Scientist: The target is an SCP2 domain-containing protein from Ectobacillus: MISLLQSFAMHAQGQEHLKPLLPKQERAVSFRFGGESCTIRLSQQGITVSEGEESVEVVTVQQEEDLQKLLAGAVRMQPLLRRKGMVYTGTYRTLLLLESLFYVSQPLEQGA

The starting nanobody, numbered sequentially along its chain, is: EVQLVESGGGLVQAGGSLRLSCVASGIISSLNFMAWYRQPPGNERDWVATILGDFTIYADSVKGRFTVSRDNAKNTLYLQMNSLEPEDTATYYCWDRDRNIWGQGTLVTVSS

The predicted pose of the binder on its target:
Amino acid sequence: MISLLQSFAMHAQGQEHLKPLLPKQERAVSFRFGGESCTIRLSQQGITVSEGEESVEVVTVQQEEDLQKLLAGAVRMQPLLRRKGMVYTGTYRTLLLLESLFYVSQPLEQGA
Amino acid sequence: EVQLVESGGGLVQAGGSLRLSCVASGIISSLNFMAWYRQPPGNERDWVATILGDFTIYADSVKGRFTVSRDNAKNTLYLQMNSLEPEDTATYYCWDRDRNIWGQGTLVTVSS
């Protein structure tokens, strides 16, 4: 799971339309999935993923498949929160940042 | 300039199988975020499957029937489709997220 998130972070870093949305001061969000955890750090300097729970702002993933679908752009974060596929503890400001981050997995508006 | 070309579509009876290919004109690696989408006649383009590194994920409607894979030596993404149903009738597109490019599509028609 952490290697998938690291690959996603590398992809997200290359997305020019995301860069203006990234904060100047680093924000950290931890993800729990089963017995594992990792922390995503987001700023205009970059996006990194490390092992361990290092933030008080936490996303708990009930099913690993839901995180995979989110990273693939197959679902959006708000529906997952509403049906409790994910549980988020943190500020609303960070939640909005996460939604912007995961939106990079959506195809651009034009097909082909 | 990288281009994607899908092939392998055609007419098949319900319960049959097809293997779609997506050949890239440039290098595809395990770090590429790639996906299959499909557009049923008169409908919007729907996500089918995604591959990123060793991770593969599928839409619920195709899970257990479809398999996505990649052959980096041939710069080719595959979609093996088994137990096809009439609802699988669509134009199938491959997508390279990192470069934000689509193939031209290949038509799959599943008759009852």
């Amino acid at each position: 799971m952490i290697s998938l998130l690291q690959s996603f972070a590398m992809h997200a870093q290359g997305q020019e339309h995301l860069k203006p949305l990234l904060p100047k001061q680093e924000r950290a969000v931890s993800f729990r999935f089963g017995g594992e955890s990792c922390t995503i750090r987001l700023s205009q300097q970059g996006i990194t993923v490390s092992e361990g729970e290092e933030s008080v702002e936490v996303v708990t993933v009930q099913q690993e498949e839901d995180l995979q679908k989110l990273l693939a752009g197959a679902v959006r974060m708000q529906p997952l929160l509403r049906r409790k596929g994910m549980v988020y503890t943190g500020t609303y400001r960070t939640l909005l940042l996460l939604e912007s981050l995961f939106y990079v997995s959506q195809p651009l508006e034009q097909g082909a | 300039e990288v281009q994607l070309v899908e092939s392998g579509g055609g007419l098949v009876q319900a319960g049959g199988s097809l293997r779609l290919s997506c050949v890239a004109s440039g290098i595809i690696s395990s770090l590429n975020f790639m996906a299959w989408y499909r557009q049923p006649p008169g409908n919007e383009r729907d996500w089918v499957a995604t591959i990123l590194g060793d991770f593969t994920i599928y839409a619920d409607s195709v899970k257990g029937r479809f398999t996505v894979s990649r052959d980096n030596a041939k710069n080719t993404l595959y979609l093996q489709m088994n137990s096809l149903e009439p609802e699988d009738t669509a134009t199938y597109y491959c997508w390279d997220r990192d470069r934000n490019i689509w193939g031209q599509g290949t038509l799959v028609t599943v008759s009852s």

Colleague: The structures and binding changes here all come from computer predictions, with nothing measured in the lab.

Scientist: What does T50→M do? This threonine in the binder's CDR2 loop rests against the target's A72.

Colleague: It is predicted to weaken binding greatly, and the model finds no reliable way to place the binder. Methionine is probably too long for the space beside A72.

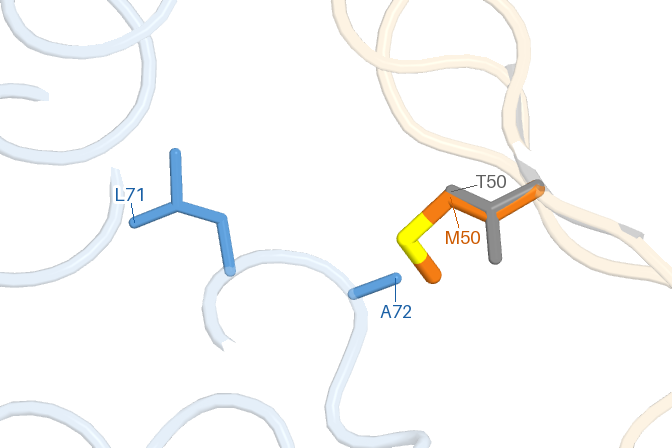
T50→M is overlaid on the earlier pose near target L71 and A72, with the old side chain gray, the new one orange and target residues blue. Each close-up shows one of several predicted models, with close polar atoms joined by dashes; the text goes by what most predictions agree on, which may be fewer bonds.

Scientist: Back on the starting design, what about R97→L in CDR3? The arginine lies against target H11, V104 and S105, hydrogen bonding to H11 and the V104 backbone.

Colleague: The modelled interaction gets much weaker, with no trustworthy arrangement of the complex. Leucine's side chain cannot form hydrogen bonds, which this site may require.

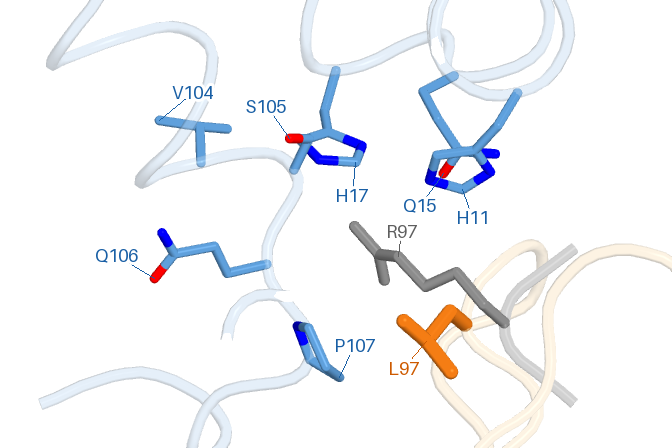
R97→L is shown with target H11, Q15 and V104 through P107.

Scientist: And F55→H in CDR2, where the phenylalanine touches target L4?

Colleague: That design is predicted to bind far more tightly. Histidine keeps the L4 contact and adds a hydrogen bond to target S3, so a ring with polar nitrogens seems to suit this mixed surface. CDR3 also gains contacts with target H11, Q15 and S105. This becomes the best design so far.

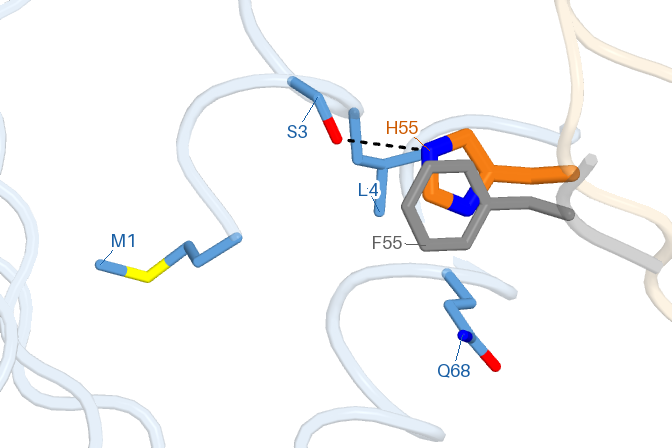
F55→H is shown with target S3, L4 and Q68.

Scientist: With H55 in place, how does R97→L fare? The arginine now sits against target Q15, V104 and S105, hydrogen bonding to Q15 and the V104 backbone.

Colleague: Binding is again predicted to be severely impaired, and the binder's position is uncertain. The same result in both backgrounds suggests a need for polarity here, so R97 stays.

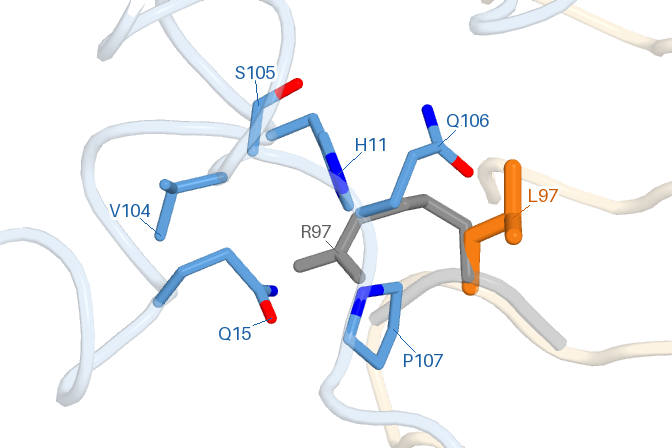
R97→L is shown with target Q15, V104 and S105.

Scientist: Next is F33→Y in CDR1. In the best design so far, that ring nestles against target F8 and H11.

Colleague: The model makes this design less likely to bind. Tyrosine holds on to H11 but leaves F8, and binder L52 and W95 lose contact with target L4 and S105, respectively. Accommodating the hydroxyl may shift the ring in this background. F33 remains.

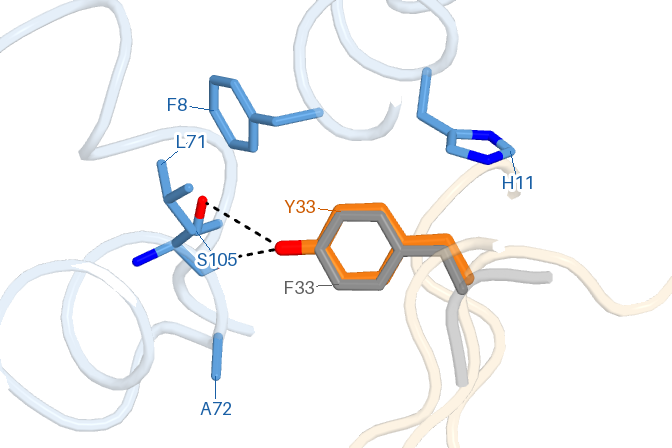
F33→Y is shown with target F8, H11 and S105.

Scientist: What if R97→N replaces the arginine that reaches target Q15, V104 and S105?

Colleague: The modelled interaction gets stronger. Asparagine retains just the hydrogen bond to the V104 backbone, while binder N100 gains one to the backbone of target L108. A hydrogen-bond donor for V104 appears to matter more than arginine's length or charge. The best design so far now carries H55 and N97.

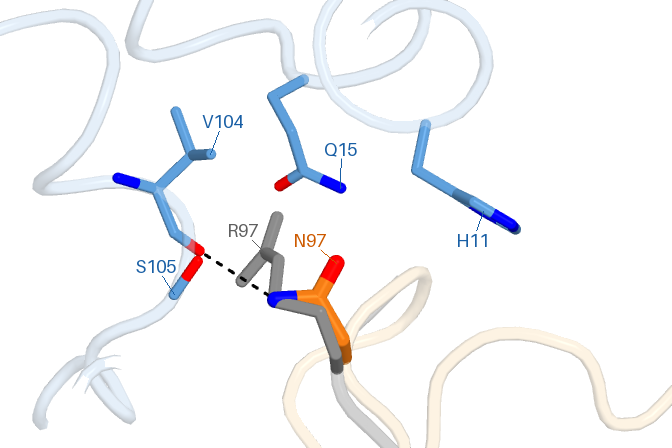
R97→N is shown with target Q15, V104 and S105.

Scientist: On that design, F33 touches target F8, H11 and S105. What happens with F33→L?

Colleague: Predicted binding drops sharply, leaving no dependable picture of the complex. Leucine is hydrophobic too, but it probably cannot replace a broad, flat ring against F8 and H11.

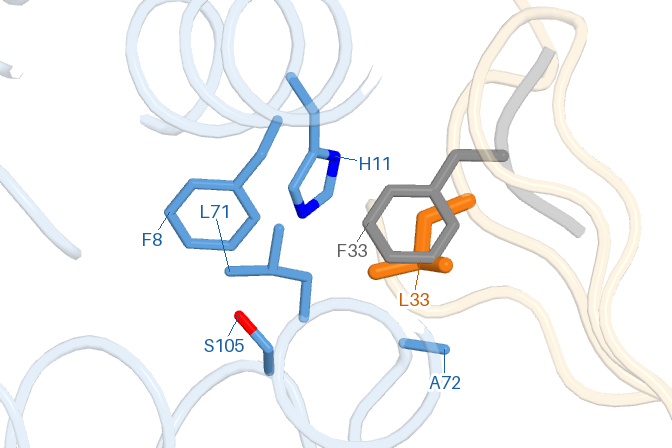
F33→L is shown with target F8, H11 and S105.

Scientist: How about I57→V in CDR2, which leans on target Q68 and A72?

Colleague: It is predicted to bind much more weakly. Valine touches Q68 and K69 but no longer A72. Binder W47 also loses A72, and F33 loses target F8. Isoleucine's extra carbon may help seat the binder on this helix, so I57 is retained.

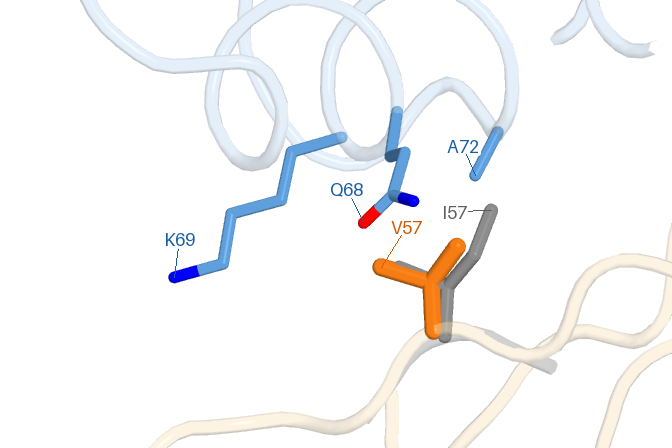
I57→V is shown with target Q68, K69 and A72.

Scientist: Then comes N100→R in CDR3. The asparagine contacts target L108 and hydrogen bonds to its backbone.

Colleague: This mutation is predicted to improve binding. Arginine still lies along L108, but hydrogen bonds to the backbones of target V104 and Q106. Binder W102 now bonds to the L108 backbone, and W95 trades target S105 and Q106 for L108. Arginine's long stem and positive tip plausibly suit a leucine beside exposed carbonyls. R100 joins H55 and N97 in the best design so far.

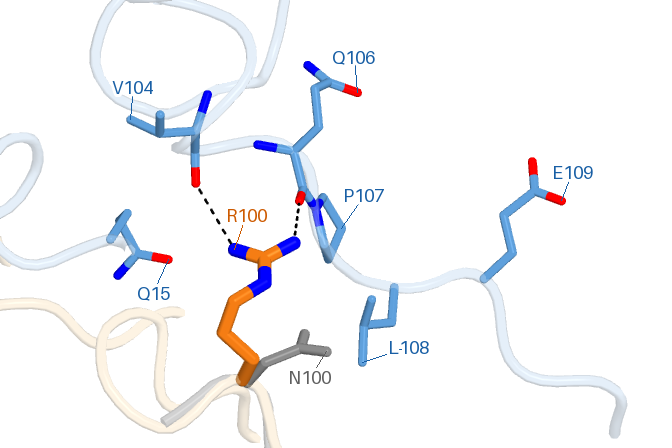
N100→R is shown with target V104, Q106 and L108.

Scientist: What does F33→Y do in this background, where phenylalanine meets target F8, H11 and S105?

Colleague: Predicted binding is essentially unchanged. Tyrosine keeps F8 and H11, gives up S105 and hydrogen bonds to the backbone of target L71. That may balance the cost of its hydroxyl, so the same mutation can fare differently as its surroundings change. F33 is kept.

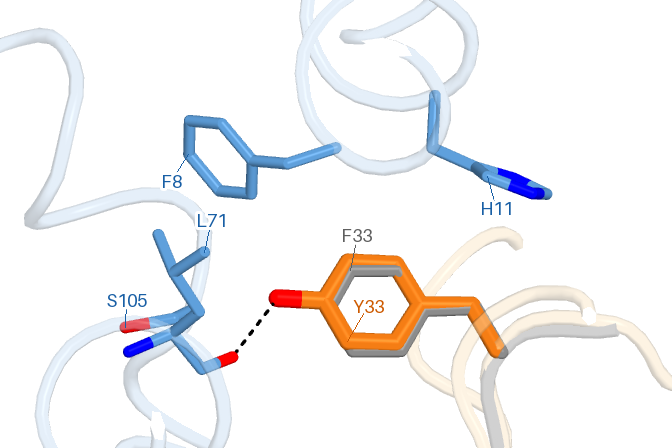
F33→Y is shown with target F8, H11, L71 and S105.

Scientist: And Y58→F, at a CDR2 position that only grazes target K69?

Colleague: The modelled interaction stays about as strong. Phenylalanine is just as marginal to K69, suggesting that the hydroxyl contributes little. The design keeps Y58.

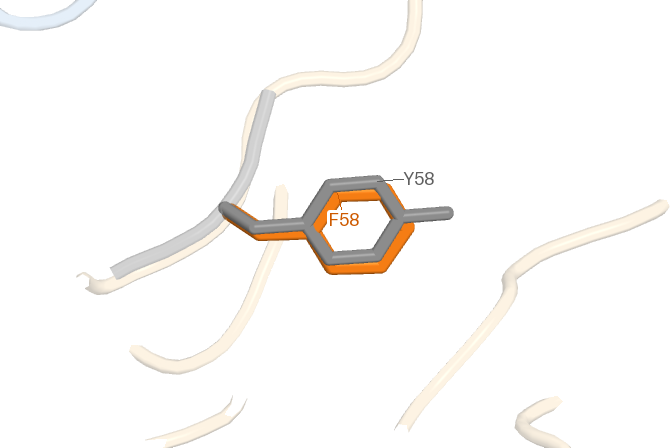
Y58→F is shown with no target residue near enough to draw.

Scientist: Suppose F33→H changes the ring that faces target F8, H11 and S105.

Colleague: By the model, that design is far less likely to bind. Of those partners, histidine keeps only H11, and binder L52 loses target L4, although H55 and R100 gain contacts. A smaller, more polar ring seems a poor match for F8.

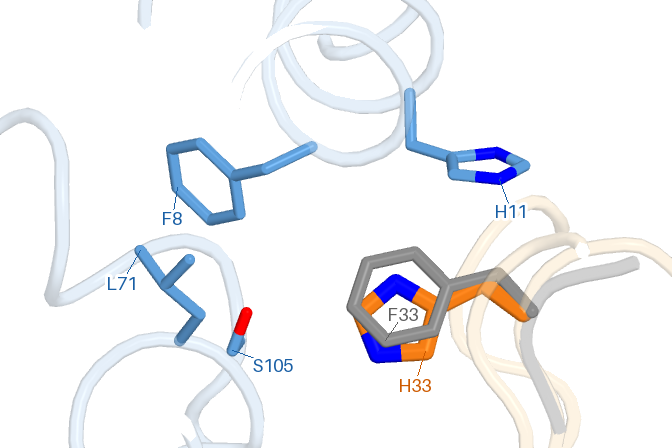
F33→H is shown with target F8, H11 and S105.

Scientist: What about R100→L? The arginine rests on target L108 and bonds to the V104 and Q106 backbones.

Colleague: It is predicted to weaken binding. Leucine preserves the L108 contact without those hydrogen bonds, while binder F33 and L52 come away from target F8 and L4. Hydrophobic contact alone apparently cannot match arginine.

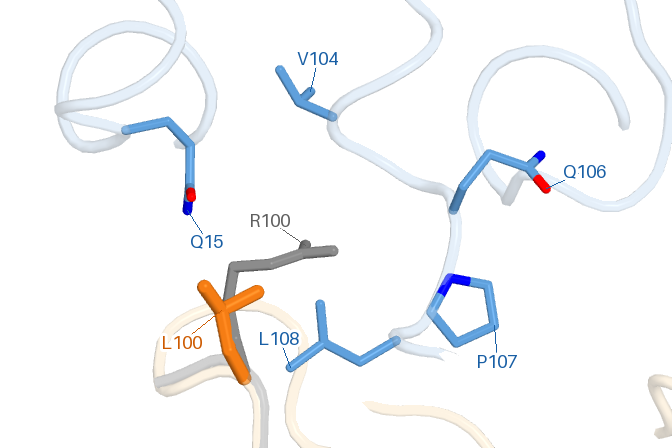
R100→L is shown with target V104, Q106 and L108.

Scientist: Returning to the binder's T50, next to target A72, what does T50→I give?

Colleague: A much weaker modelled interaction. Isoleucine touches both A72 and A74, but binder W47 loses A72, F33 shifts from target F8 to A72, and binder D60 loses its salt bridge to target K69. As with methionine, extra bulk probably disturbs a close fit, though threonine's hydroxyl could also matter.

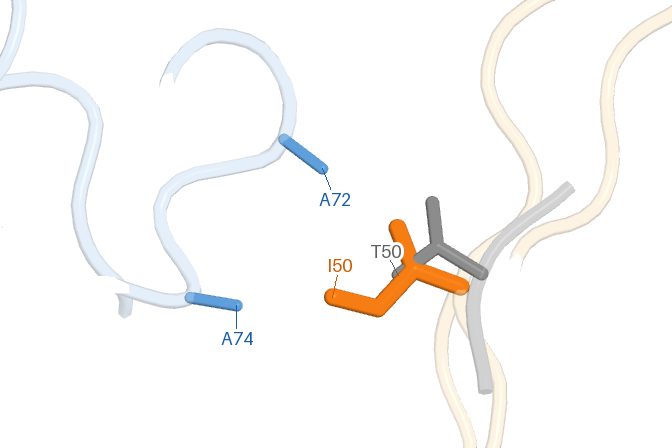
T50→I is shown with target A72 and A74.

Scientist: In CDR3, D98 touches target H11 and hydrogen bonds to it. How does D98→T compare?

Colleague: Binding is predicted to be much the same. Threonine only brushes H11 and Q15, but binder N97 picks up a hydrogen bond to H11, which may compensate. D98 stays.

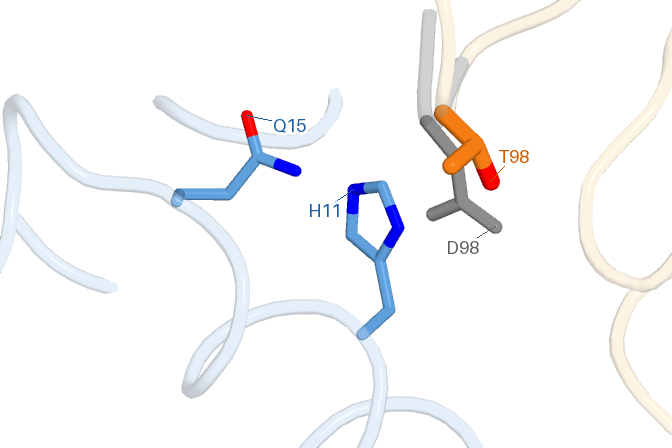
D98→T is shown with target H11 and Q15.

Scientist: And L52→A in CDR2, where leucine fits against target L4, S7 and F8?

Colleague: That is predicted to impair binding heavily, and no convincing placement emerges. Alanine would likely leave a gap over this largely hydrophobic patch.

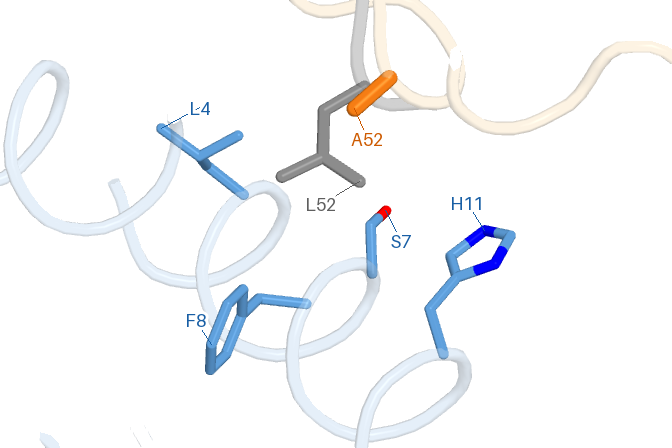
L52→A is overlaid on the earlier pose near target L4, S7 and F8.

Scientist: What happens with N97→E, given that the asparagine hydrogen bonds to the backbone of target V104?

Colleague: The design is predicted to bind far more weakly. Glutamate lies against target H11 without the V104 bond, and binder D98 and W95 lose contact with target H11 and L108. Polarity alone seems insufficient: arginine and asparagine can donate a hydrogen bond to a carbonyl, whereas leucine and charged glutamate cannot.

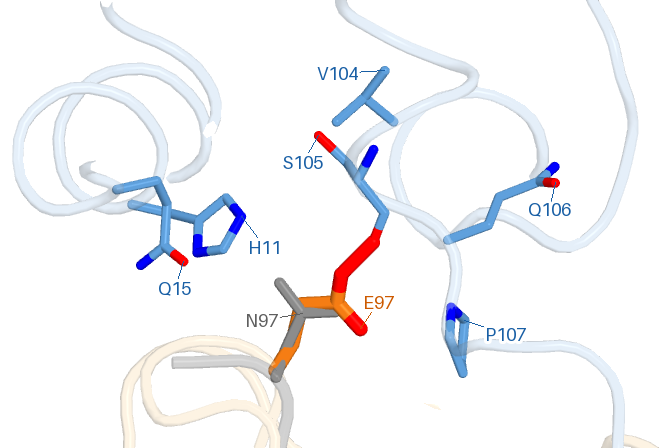
N97→E is shown with target H11, V104 and S105.

Scientist: How does R100→I do in place of arginine's contacts with target V104, Q106 and L108?

Colleague: The modelled interaction gets weaker. Isoleucine touches only L108, while binder W95 loses that residue and W102 loses its hydrogen bond to it. Like leucine, it offers the V104 and Q106 backbones nothing, which probably explains the decline.

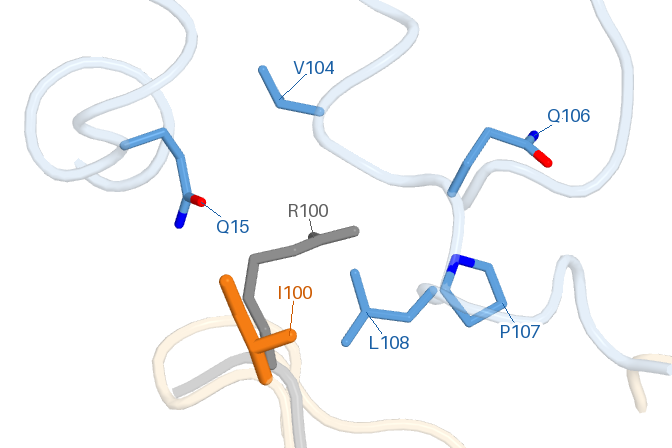
R100→I is shown with target V104, Q106 and L108.

Scientist: And R100→D, replacing that same arginine beside target V104, Q106 and L108?

Colleague: Predicted binding falls steeply. Aspartate touches P107 and L108 and hydrogen bonds to the L108 backbone, but the V104 and Q106 bonds disappear, as do the links from binder W95 and W102 to L108. A negative charge is probably unwelcome near those carbonyls.

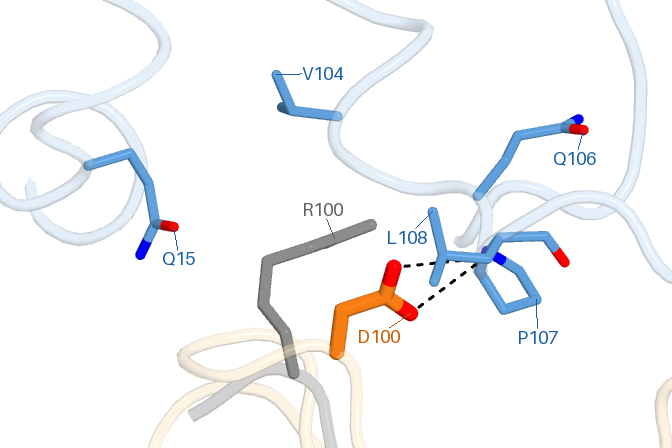
R100→D is shown with target V104, Q106, P107 and L108.

Scientist: Which design comes out best overall?

Colleague: The one carrying F55→H, R97→N and N100→R. It is predicted to bind far more tightly than the start, and the model is confident about its interface. Its sequence is: EVQLVESGGGLVQAGGSLRLSCVASGIISSLNFMAWYRQPPGNERDWVATILGDHTIYADSVKGRFTVSRDNAKNTLYLQMNSLEPEDTATYYCWDNDRRIWGQGTLVTVSS

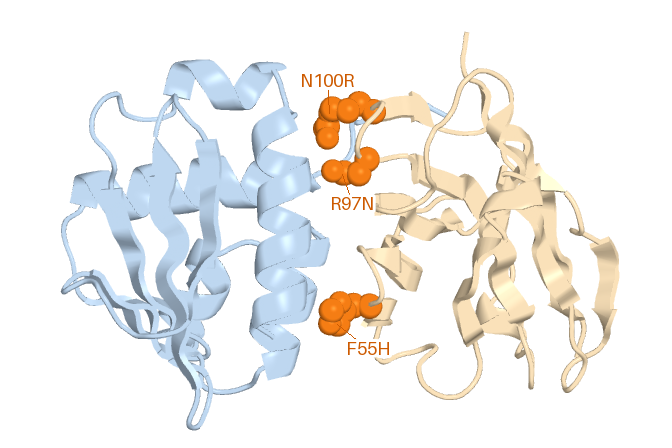
The final complex has the target in pale blue, the binder in pale orange and the changed side chains as orange spheres.

Scientist: So what does this target want from a binder?

Colleague: Along the target's first helix, the predictions favor histidine at binder position 55 for S3 and L4, leucine at 52 for L4, S7 and F8, and phenylalanine at 33 for F8 and H11. Tyrosine at 33 is tolerated in the final background. Around target Q68 and A72, they favor isoleucine at 57 and a compact threonine at 50.

For the target stretch from V104 to L108, they favor donors that reach the backbone: asparagine at binder position 97 and arginine at 100. The binder's Y37, W95 and W102 gather around target P107, W47 covers K69, A72 and A74, and D60 and K63 form salt bridges with target K69 and E65, though none of these is tested by mutation.

Binder positions 58 and 98 look more forgiving. The predictions argue against adding bulk at 50, shrinking 33, 52 or 57, and placing purely hydrophobic or acidic side chains at 97 or 100.